The target is a DUF2750 domain-containing protein from Acinetobacter.

Target sequence: MFVSFLDQIDHEIIEKEQVIQLFAKIQATDLEYSNSGYLALDMPKQGQIILLFWWVDTTHLILRYDKNIPTVQQGESWLSCNEDLNLALFDVGDDTWLPLNSIISLDDAINVISELYDQPLNLSNQIKWQNVADVMWKD

Starting binder sequence: LAGISHQQLQREYDGSVAQLRADHQAAVAANGGLTDELTREFFRRIIEALRHMHRMDVAVRRARKAERRRRR

Folding the sequences together gives this model.
């Protein structure tokens, strides 16, 4: 799976255990110049999967799962979702506004990433998801 | 560079994906069907847009930090 991780890794093939270690071993100094990245997998017969991530702090993240199927006119985009009823947006860094109710724990994010490697076409059932189209974006 | 927001970069990425999907659908129609080559080209162009957004996010944050240092 191709991975871009903060300002450390730019689109390199990284295996499951190594990605899990990158997330589990996060330090506050790692987040100084970037809090984001992605995992990407191209499967020409089944689709393209992209998991985007934003670090909120060293123990919390926001995930976005994008699926592009070449035979379907519209793609899918899902944002992580917690139990918080607060629909407000907040700045996760450098004027990036995301929902407070999309914040999940690092442990949950690692579980989602682990499942992504094993079953990339399946939206993880380890957390709740909300469709990006349903989010009340600040204009 | 320090004046570019990450929200702007995300909007540009989402807009690029929408345009790339429209171009893909037109290419499939012009070819008379989907091929593996068309699929790989569609995915490749999305990856190029994704990498661009990520590299710009890093560059913008570095530029903002360098600017703050000069103001001190």
């Amino acid at each position: 799976m191709f991975v871009s991780f903060l300002d450390q890794i730019d689109h390199e093939i990284i295996e499951k255990e190594q990605v899990i270690q990158l997330f589990a071993k996060i330090q506050a100094t790692d987040l100084e110049y970037s809090n984001s990245g992605y995992l990407a997998l191209d499967m020409p017969k089944q689709g393209q999967i992209i998991l985007l991530f934003w670090w909120v702090d060293t123990t919390h993240l926001i995930l976005r799962y994008d699926k592009n199927i070449p035979t379907v006119q519209q793609g899918e985009s899902w944002l992580s979702c917690n139990e918080d009823l607060n629909l407000a947006l907040f700045d996760v860094g450098d004027d990036t506004w995301l929902p407070l109710n999309s914040i999940i724990s690092l442990d949950d994010a690692i579980n989602v990433i682990s499942e992504l490697y094993d079953q990339p076409l399946n939206l993880s059932n380890q957390i709740k998801w909300q469709n990006v189209a349903d989010v009340m974006w600040k204009d | 560079l320090a004046g570019i927001s990450h929200q702007q970069l995300q909007r540009e990425y989402d807009g690029s994906v929408a345009q790339l999907r429209a171009d893909h659908q037109a290419a499939v129609a012009a070819n008379g069907g989907l091929t593996d080559e068309l699929t790989r080209e569609f995915f490749r162009r999305i990856i190029e847009a994704l990498r661009h957004m990520h590299r710009m996010d890093v560059a913008v944050r570095r530029a903002r930090k360098a600017e703050r240092r000069r103001r001190r």

Every structure and outcome here is a computed prediction, not a laboratory measurement.

Q: In round 1, what do T39K and R55A do? On the binder's second helix, Thr39 rests against the target's Pro44 and Pro70, and Arg55 forms a salt bridge with target Asp10.

A: The variant is predicted to bind worse, so the start remains the running best. Lys39 hydrogen-bonds to the Pro44 backbone, but Ala55 has no steady partner, and binder Asp36 loses its bridge to target Lys45. The lost charge pairs may outweigh the new bond.

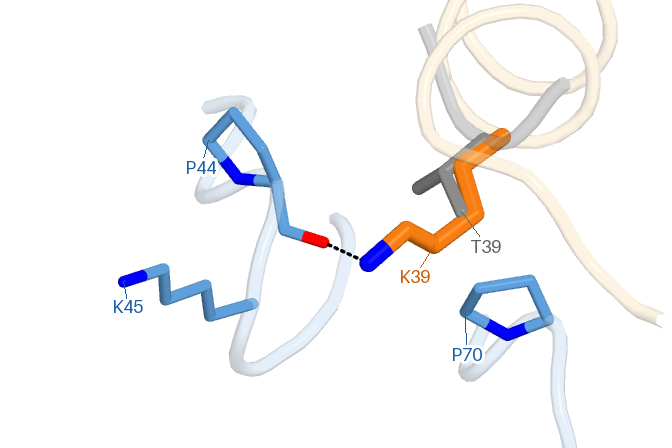
T39K beside target Pro44, Lys45 and Pro70, with the old side chain gray, the new one orange and the target's residues blue. These views use one predicted model apiece and draw its polar contacts as dashes; only those that persist from model to model count as bonds in the text.

Q: What about Y13Q with R61M in round 2? Binder Tyr13 grazes target Ile50, Arg64 and Asp66, while binder Arg61 lies against target Tyr33 and Ser34 and pairs with Asp94.

A: Predicted binding is far worse, and the pair is dropped. The variant cannot be placed reliably on the target. Removing the charge facing Asp94 is a plausible cause, though either mutation could be responsible.

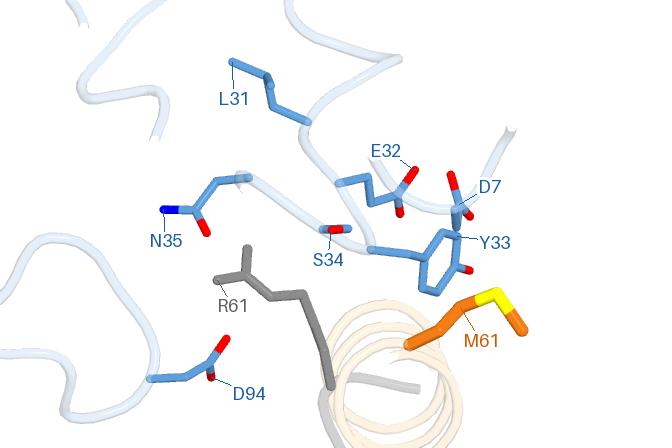
R61M, overlaid on the earlier design's pose, near target Tyr33, Ser34 and Asp94.

Q: How do D36Y, R51Y and R55N fare in round 3? Binder Asp36 pairs with target Lys45. Both arginines pair with target Asp10, and Arg51 also touches target His11.

A: This design is predicted to bind far worse and is set aside. No dependable arrangement of the complex emerges, perhaps because three salt bridges disappear at once.

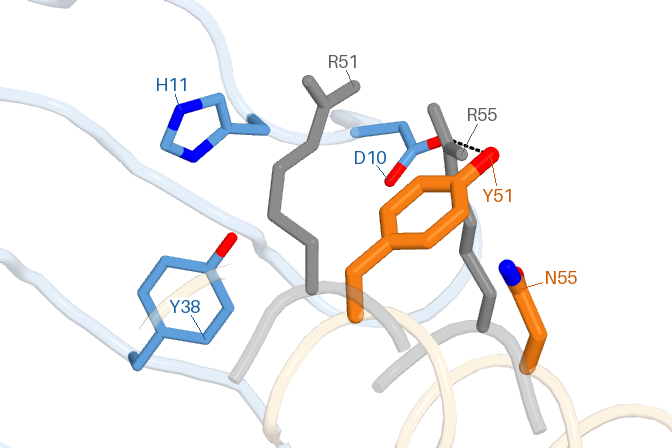
R51Y and R55N near target Asp10, His11 and Tyr38.

Q: Binder Arg64 forms a salt bridge with target Asp94. What follows from R64H in round 4?

A: Predicted binding is about the same, and the running best stands. His64 touches Asp94 and hydrogen-bonds to it, which may substitute for the charge pair.

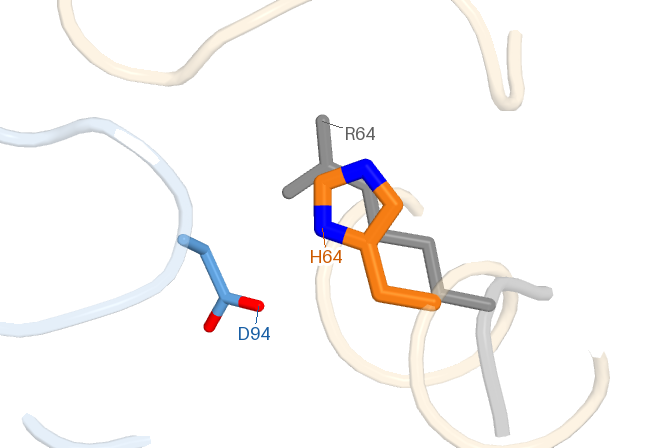
R64H beside target Asp94.

Q: What happens with L50R, M53A and R64N in round 5? Binder Leu50 sits against target Tyr38 and Ile50, Met53 brushes target Leu52, and Arg64 pairs with target Asp94.

A: The prediction hardly changes, and none is kept. Arg50 retains both neighbors and adds Leu52, suggesting that its long carbon stem can stand in for leucine. Ala53 has no lasting contact, and Asn64 hydrogen-bonds to Asp94.

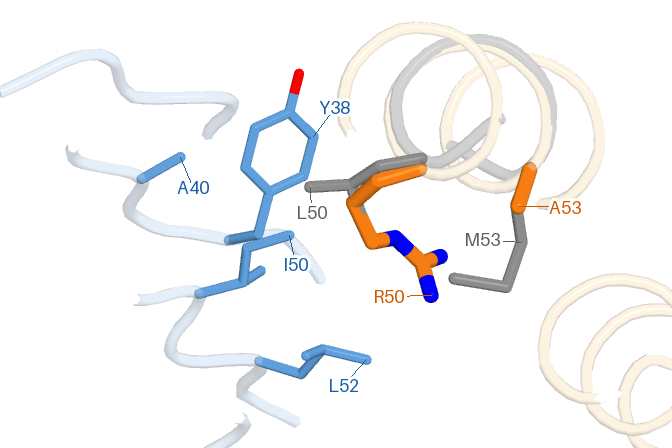
L50R and M53A near target Tyr38, Ile50 and Leu52.

Q: Binder Lys65 lies against target Glu32 and Tyr33. What does K65I do in round 6?

A: The design is predicted to bind better and becomes the running best. Ile65 keeps the same neighbors, and binder Ile46 gains contact with target Asn68. A compact hydrophobic side chain may suit the tyrosine ring better than a flexible, charged one.

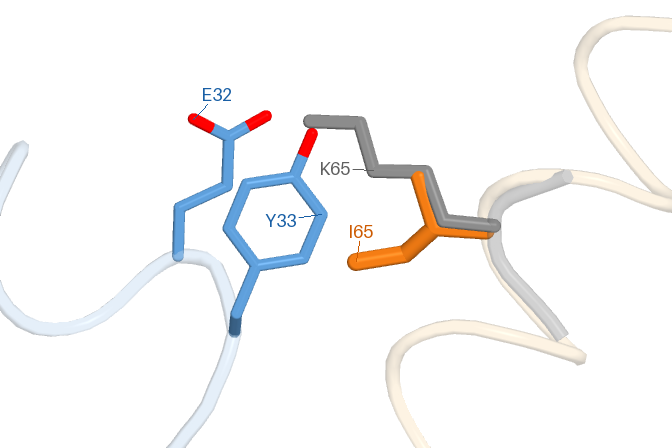
K65I beside target Glu32 and Tyr33.

Q: How do R51K and V58I fare in round 7? Binder Arg51 pairs with target Asp10 and touches His11, while binder Val58 meets target Asp7.

A: Together they give better predicted binding, and both carry forward. Lys51 keeps His11 but gives up the salt bridge, and Ile58 stays on Asp7. The larger isoleucine may fit more snugly, although the two effects cannot be separated.

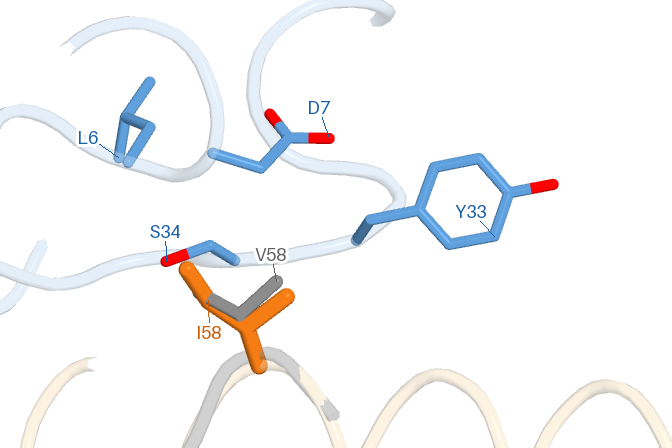
V58I among target Leu6, Asp7, Tyr33 and Ser34.

Q: What comes of R21F in round 8? On the binder's first helix, Arg21 hydrogen-bonds to target Asn68 and the Val72 backbone, and leans on Gln73 and Gln74.

A: The variant is predicted to bind far worse and is not kept. The binder shifts, Phe21 touches only target Gly75, and backbone-to-backbone bonds with target Asp94 and Asp95 break. In this sequence, the ring apparently fails to settle against the loop that arginine held.

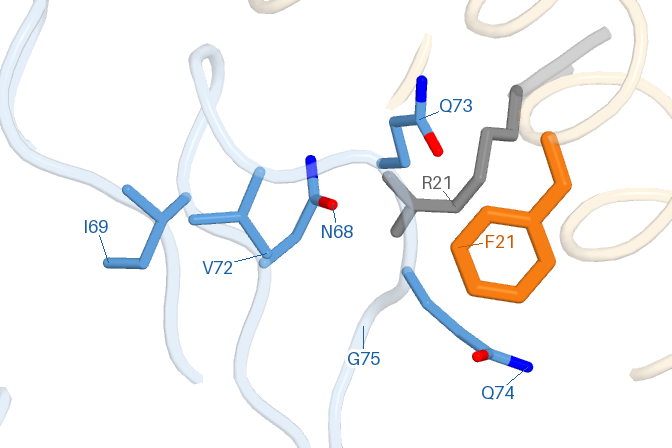
R21F near target Asn68 and Val72 through Gly75.

Q: What about S5F, I47L and R62K in round 9? Binder Ser5 touches target Asp95, and Ile47 skims target His11, Ala40, Asp42 and Gln48. Binder Arg62 pairs with target Asp7 and rests on Tyr33.

A: Binding is predicted to be far worse, so all three are dropped. Leu47 meets Asp42, but Phe5 finds no steady partner and Lys62 keeps only Tyr33. Losing the Asp95 and Asp7 contacts probably contributes.

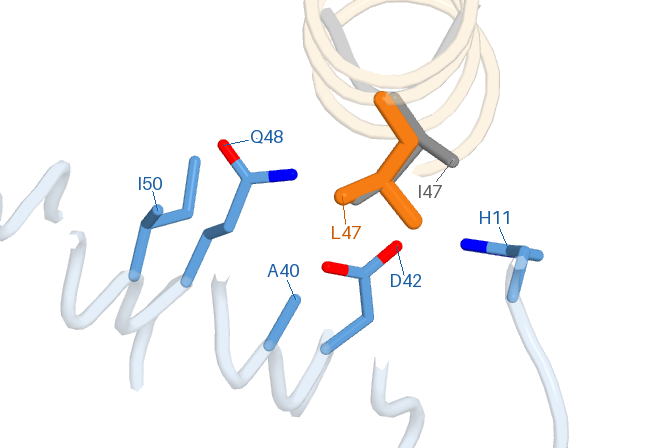
I47L among target His11, Ala40, Asp42 and Gln48.

Q: How do F43R and R55M fare in round 10? Binder Phe43 nestles among target Asp42, Gly47, Gln48 and Pro70, and binder Arg55 pairs with target Asp10.

A: The pair is predicted to bind far worse, leaving the running best unchanged. Arg43 bonds to the target's Pro44 backbone but loses Gly47 and Pro70, and Met55 makes no stable contact. Both the lost ring packing and the lost salt bridge could matter.

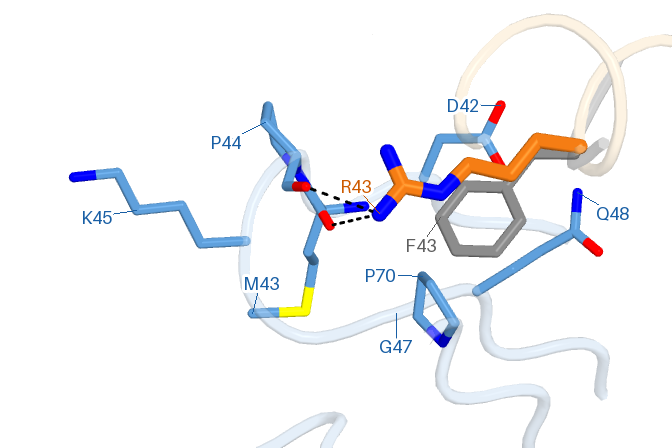
F43R among target Asp42, Pro44, Gly47, Gln48 and Pro70.

Q: What do L20I, R21F and R40A do in round 11? Binder Leu20 has no steady target contact, Arg21 holds the target loop from Asn68 to Gln74, and binder Arg40 touches target Pro44.

A: This combination is predicted to bind better and becomes the running best. Phe21 now lies against target Asn68 and Val72 through Gly75, and binder Phe42 gains target Asn68 and Pro70. Neither Ile20 nor Ala40 steadily touches the target. Since R21F alone fares so differently, one or both probably help the ring settle indirectly.

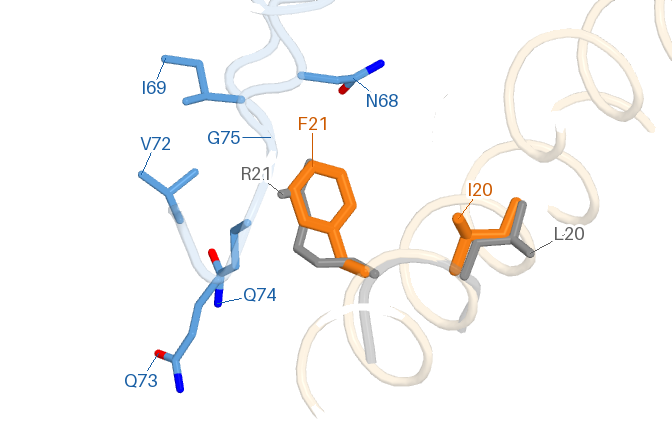
R21F and L20I near target Asn68 and Val72 through Gly75.

Q: Binder Asp57 only grazes target Ser36. What follows from D57L in round 12?

A: Predicted binding is essentially unchanged, and the mutation is not kept. Leu57 makes the same glancing contact, so its chemistry probably matters little.

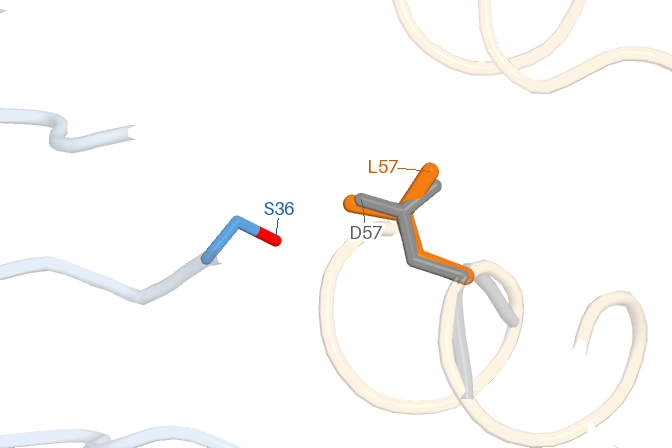
D57L beside target Ser36.

Q: What if D36L accompanies D57L in round 13? Binder Asp36 pairs with target Lys45, and Asp57 brushes target Ser36.

A: The design is predicted to bind about as well as the running best, which stays. Leu36 just reaches target Pro44, and Leu57 still skims Ser36. The Lys45 bridge appears dispensable here.

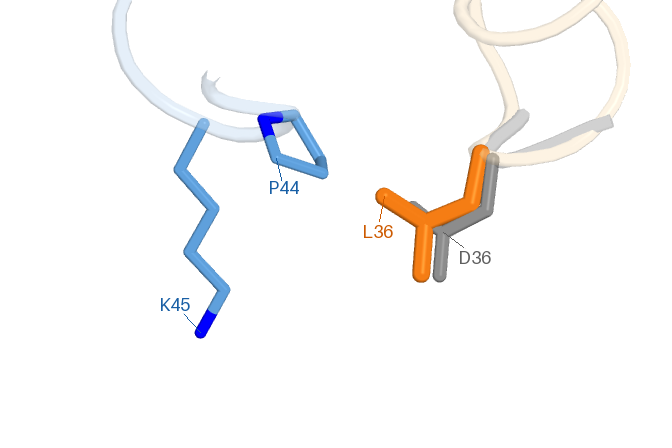
D36L near target Pro44 and Lys45.

Q: How do D36N, F43Y and L50F fare in round 14? Binder Asp36 pairs with target Lys45, Phe43 sits between the target's Asp42 to Gln48 stretch and Pro70, and binder Leu50 meets target Tyr38 and Ile50.

A: Predicted binding is far worse, and none carries forward. Asn36 loses the bridge, Tyr43 adds hydrogen bonds to the target backbone, and Phe50 trades Tyr38 for target Leu52. The first helix loses bonds to target Arg64, Asp94 and Asp95, so added bulk at binder position 43 or 50 may disturb the wider fit.

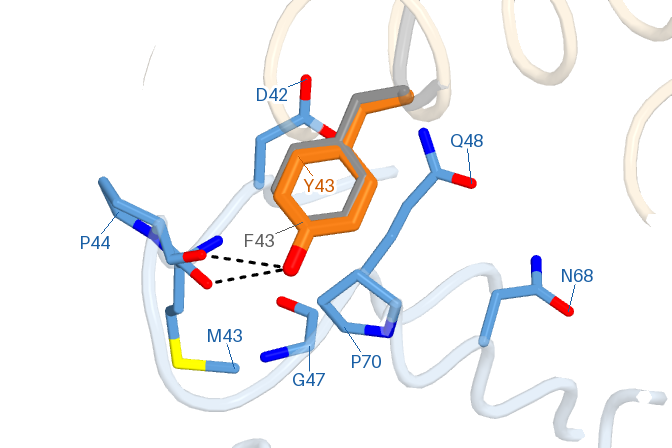
F43Y among target Asp42, Met43, Pro44, Gly47, Gln48 and Pro70.

Q: What about F21Y with D57Q in round 15? Binder Phe21 covers target Asn68 and Val72 through Gly75, while binder Asp57 grazes target Ser36.

A: The variant is predicted to bind about equally well and is not adopted. Tyr21 keeps the ring's contacts and hydrogen-bonds to Asn68 and the Gly75 backbone, while Gln57 remains peripheral. Losses elsewhere may offset the new bonds.

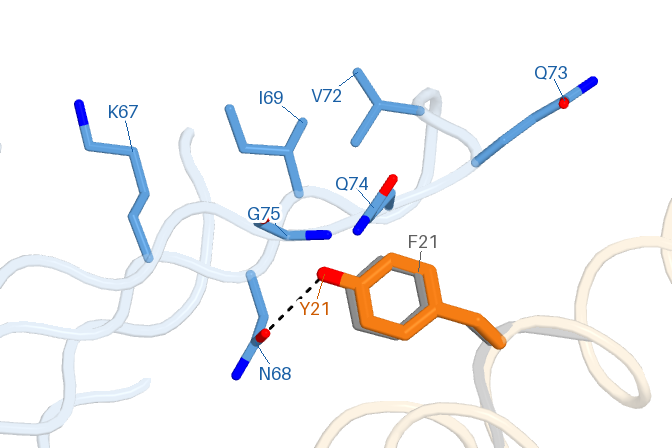
F21Y near target Asn68, Val72 and Gly75.

Q: What does F21Y do alone in round 16, replacing the binder ring that lies on that same target loop?

A: Predicted binding stays level, and Phe21 remains. Tyrosine makes the same new hydrogen bonds, which may only repay the cost of taking its hydroxyl out of water.

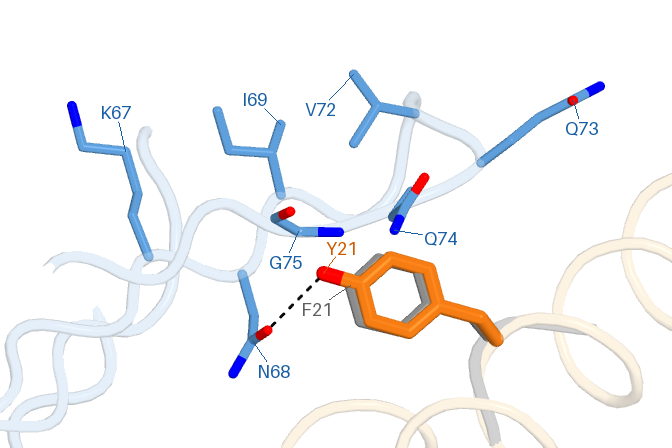
F21Y beside target Asn68 and Val72 through Gly75.

Q: Binder Lys51 touches target His11. What comes of K51T in round 17?

A: There is little change in predicted binding, so lysine stays. Thr51 also touches His11, suggesting that this contact needs neither length nor charge.

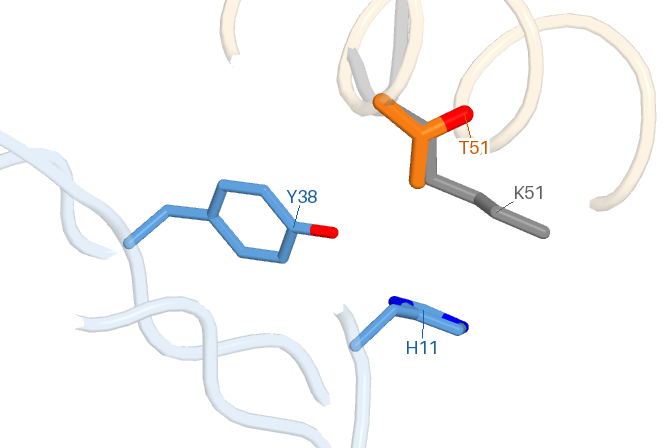
K51T near target His11 and Tyr38.

Q: How do Q7M and F42Y fare in round 18? Binder Gln7 bonds backbone to backbone with target Asp95, and binder Phe42 rests on target Asn68 and Pro70.

A: The design is predicted to bind worse and is dropped. Met7 keeps the backbone bond and adds target Thr96 and Trp97. However, Tyr42 loses Asn68, and binder Phe21 loses target Asn68, Gln74 and Gly75. The added hydroxyl may unsettle this patch, though it is not tested alone.

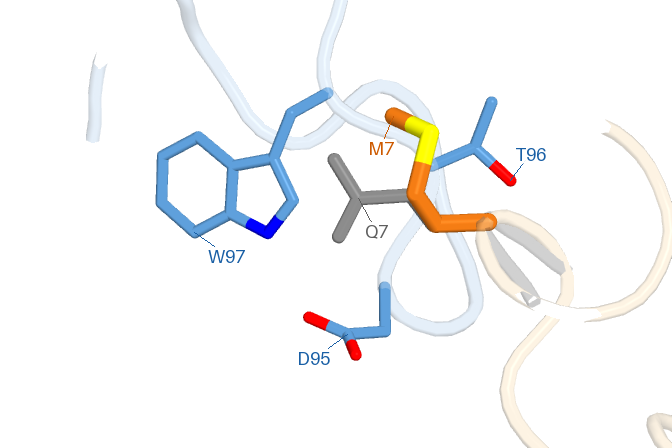
Q7M beside target Asp95, Thr96 and Trp97.

Q: Binder His24 touches target Pro70 and hydrogen-bonds to its backbone. What does H24I do in round 19?

A: It is predicted to bind far worse, and histidine stays. Ile24 has no steady contact, the binder shifts, and backbone bonds to target Asp94 and Asp95 vanish. The histidine's hydrogen bond, which an isoleucine side chain cannot make, probably helps position the first helix.

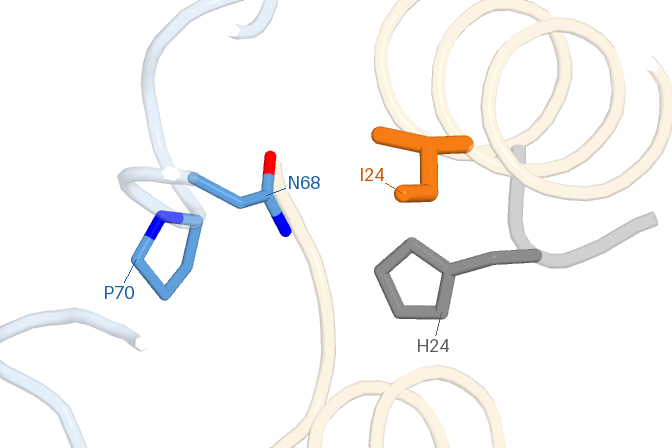
H24I near target Asn68 and Pro70.

Q: Which design ranks highest overall?

A: The round 11 design, carrying L20I, R21F, R40A, R51K, V58I and K65I, is predicted to bind far better than the start, with a confidently modelled interface.

Its sequence: LAGISHQQLQREYDGSVAQIFADHQAAVAANGGLTDELTAEFFRRIIEALKHMHRMDIAVRRARIAERRRRR

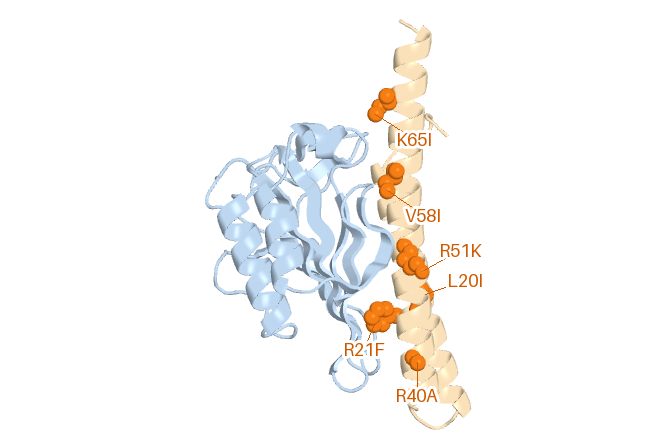
The whole final complex, with the target pale blue, the binder pale orange and side chains that differ from the start as orange spheres.

Q: What does this target want from a binder?

A: The predictions favor aromatic rings at binder positions 21, 42 and 43, set around the target loop from Asn68 to Gly75, with binder His24 bonding to the backbone of target Pro70. Position 21 accepts phenylalanine or tyrosine, but a ring is favored only in designs that also carry Ile20 and Ala40. Isoleucine is favored at position 65 against target Tyr33, and Ile58 is favored together with Lys51.

The best design also meets the target's acidic residues: binder Arg55 pairs with Asp10, Arg61 with Asp94 and Arg62 with Asp7, while the backbone of binder residues 6 and 7 bonds to target Asp94 and Asp95. Every variant replacing one of those three arginines is predicted to bind worse, though always alongside other mutations. Binder positions 36, 51, 57 and 64 are more forgiving.

The predictions argue against removing the His24 hydrogen bond and, less directly, against replacing the binder's Phe42 or Phe43 with more polar side chains. Extra hydrogen bonds alone do not ensure better predicted binding.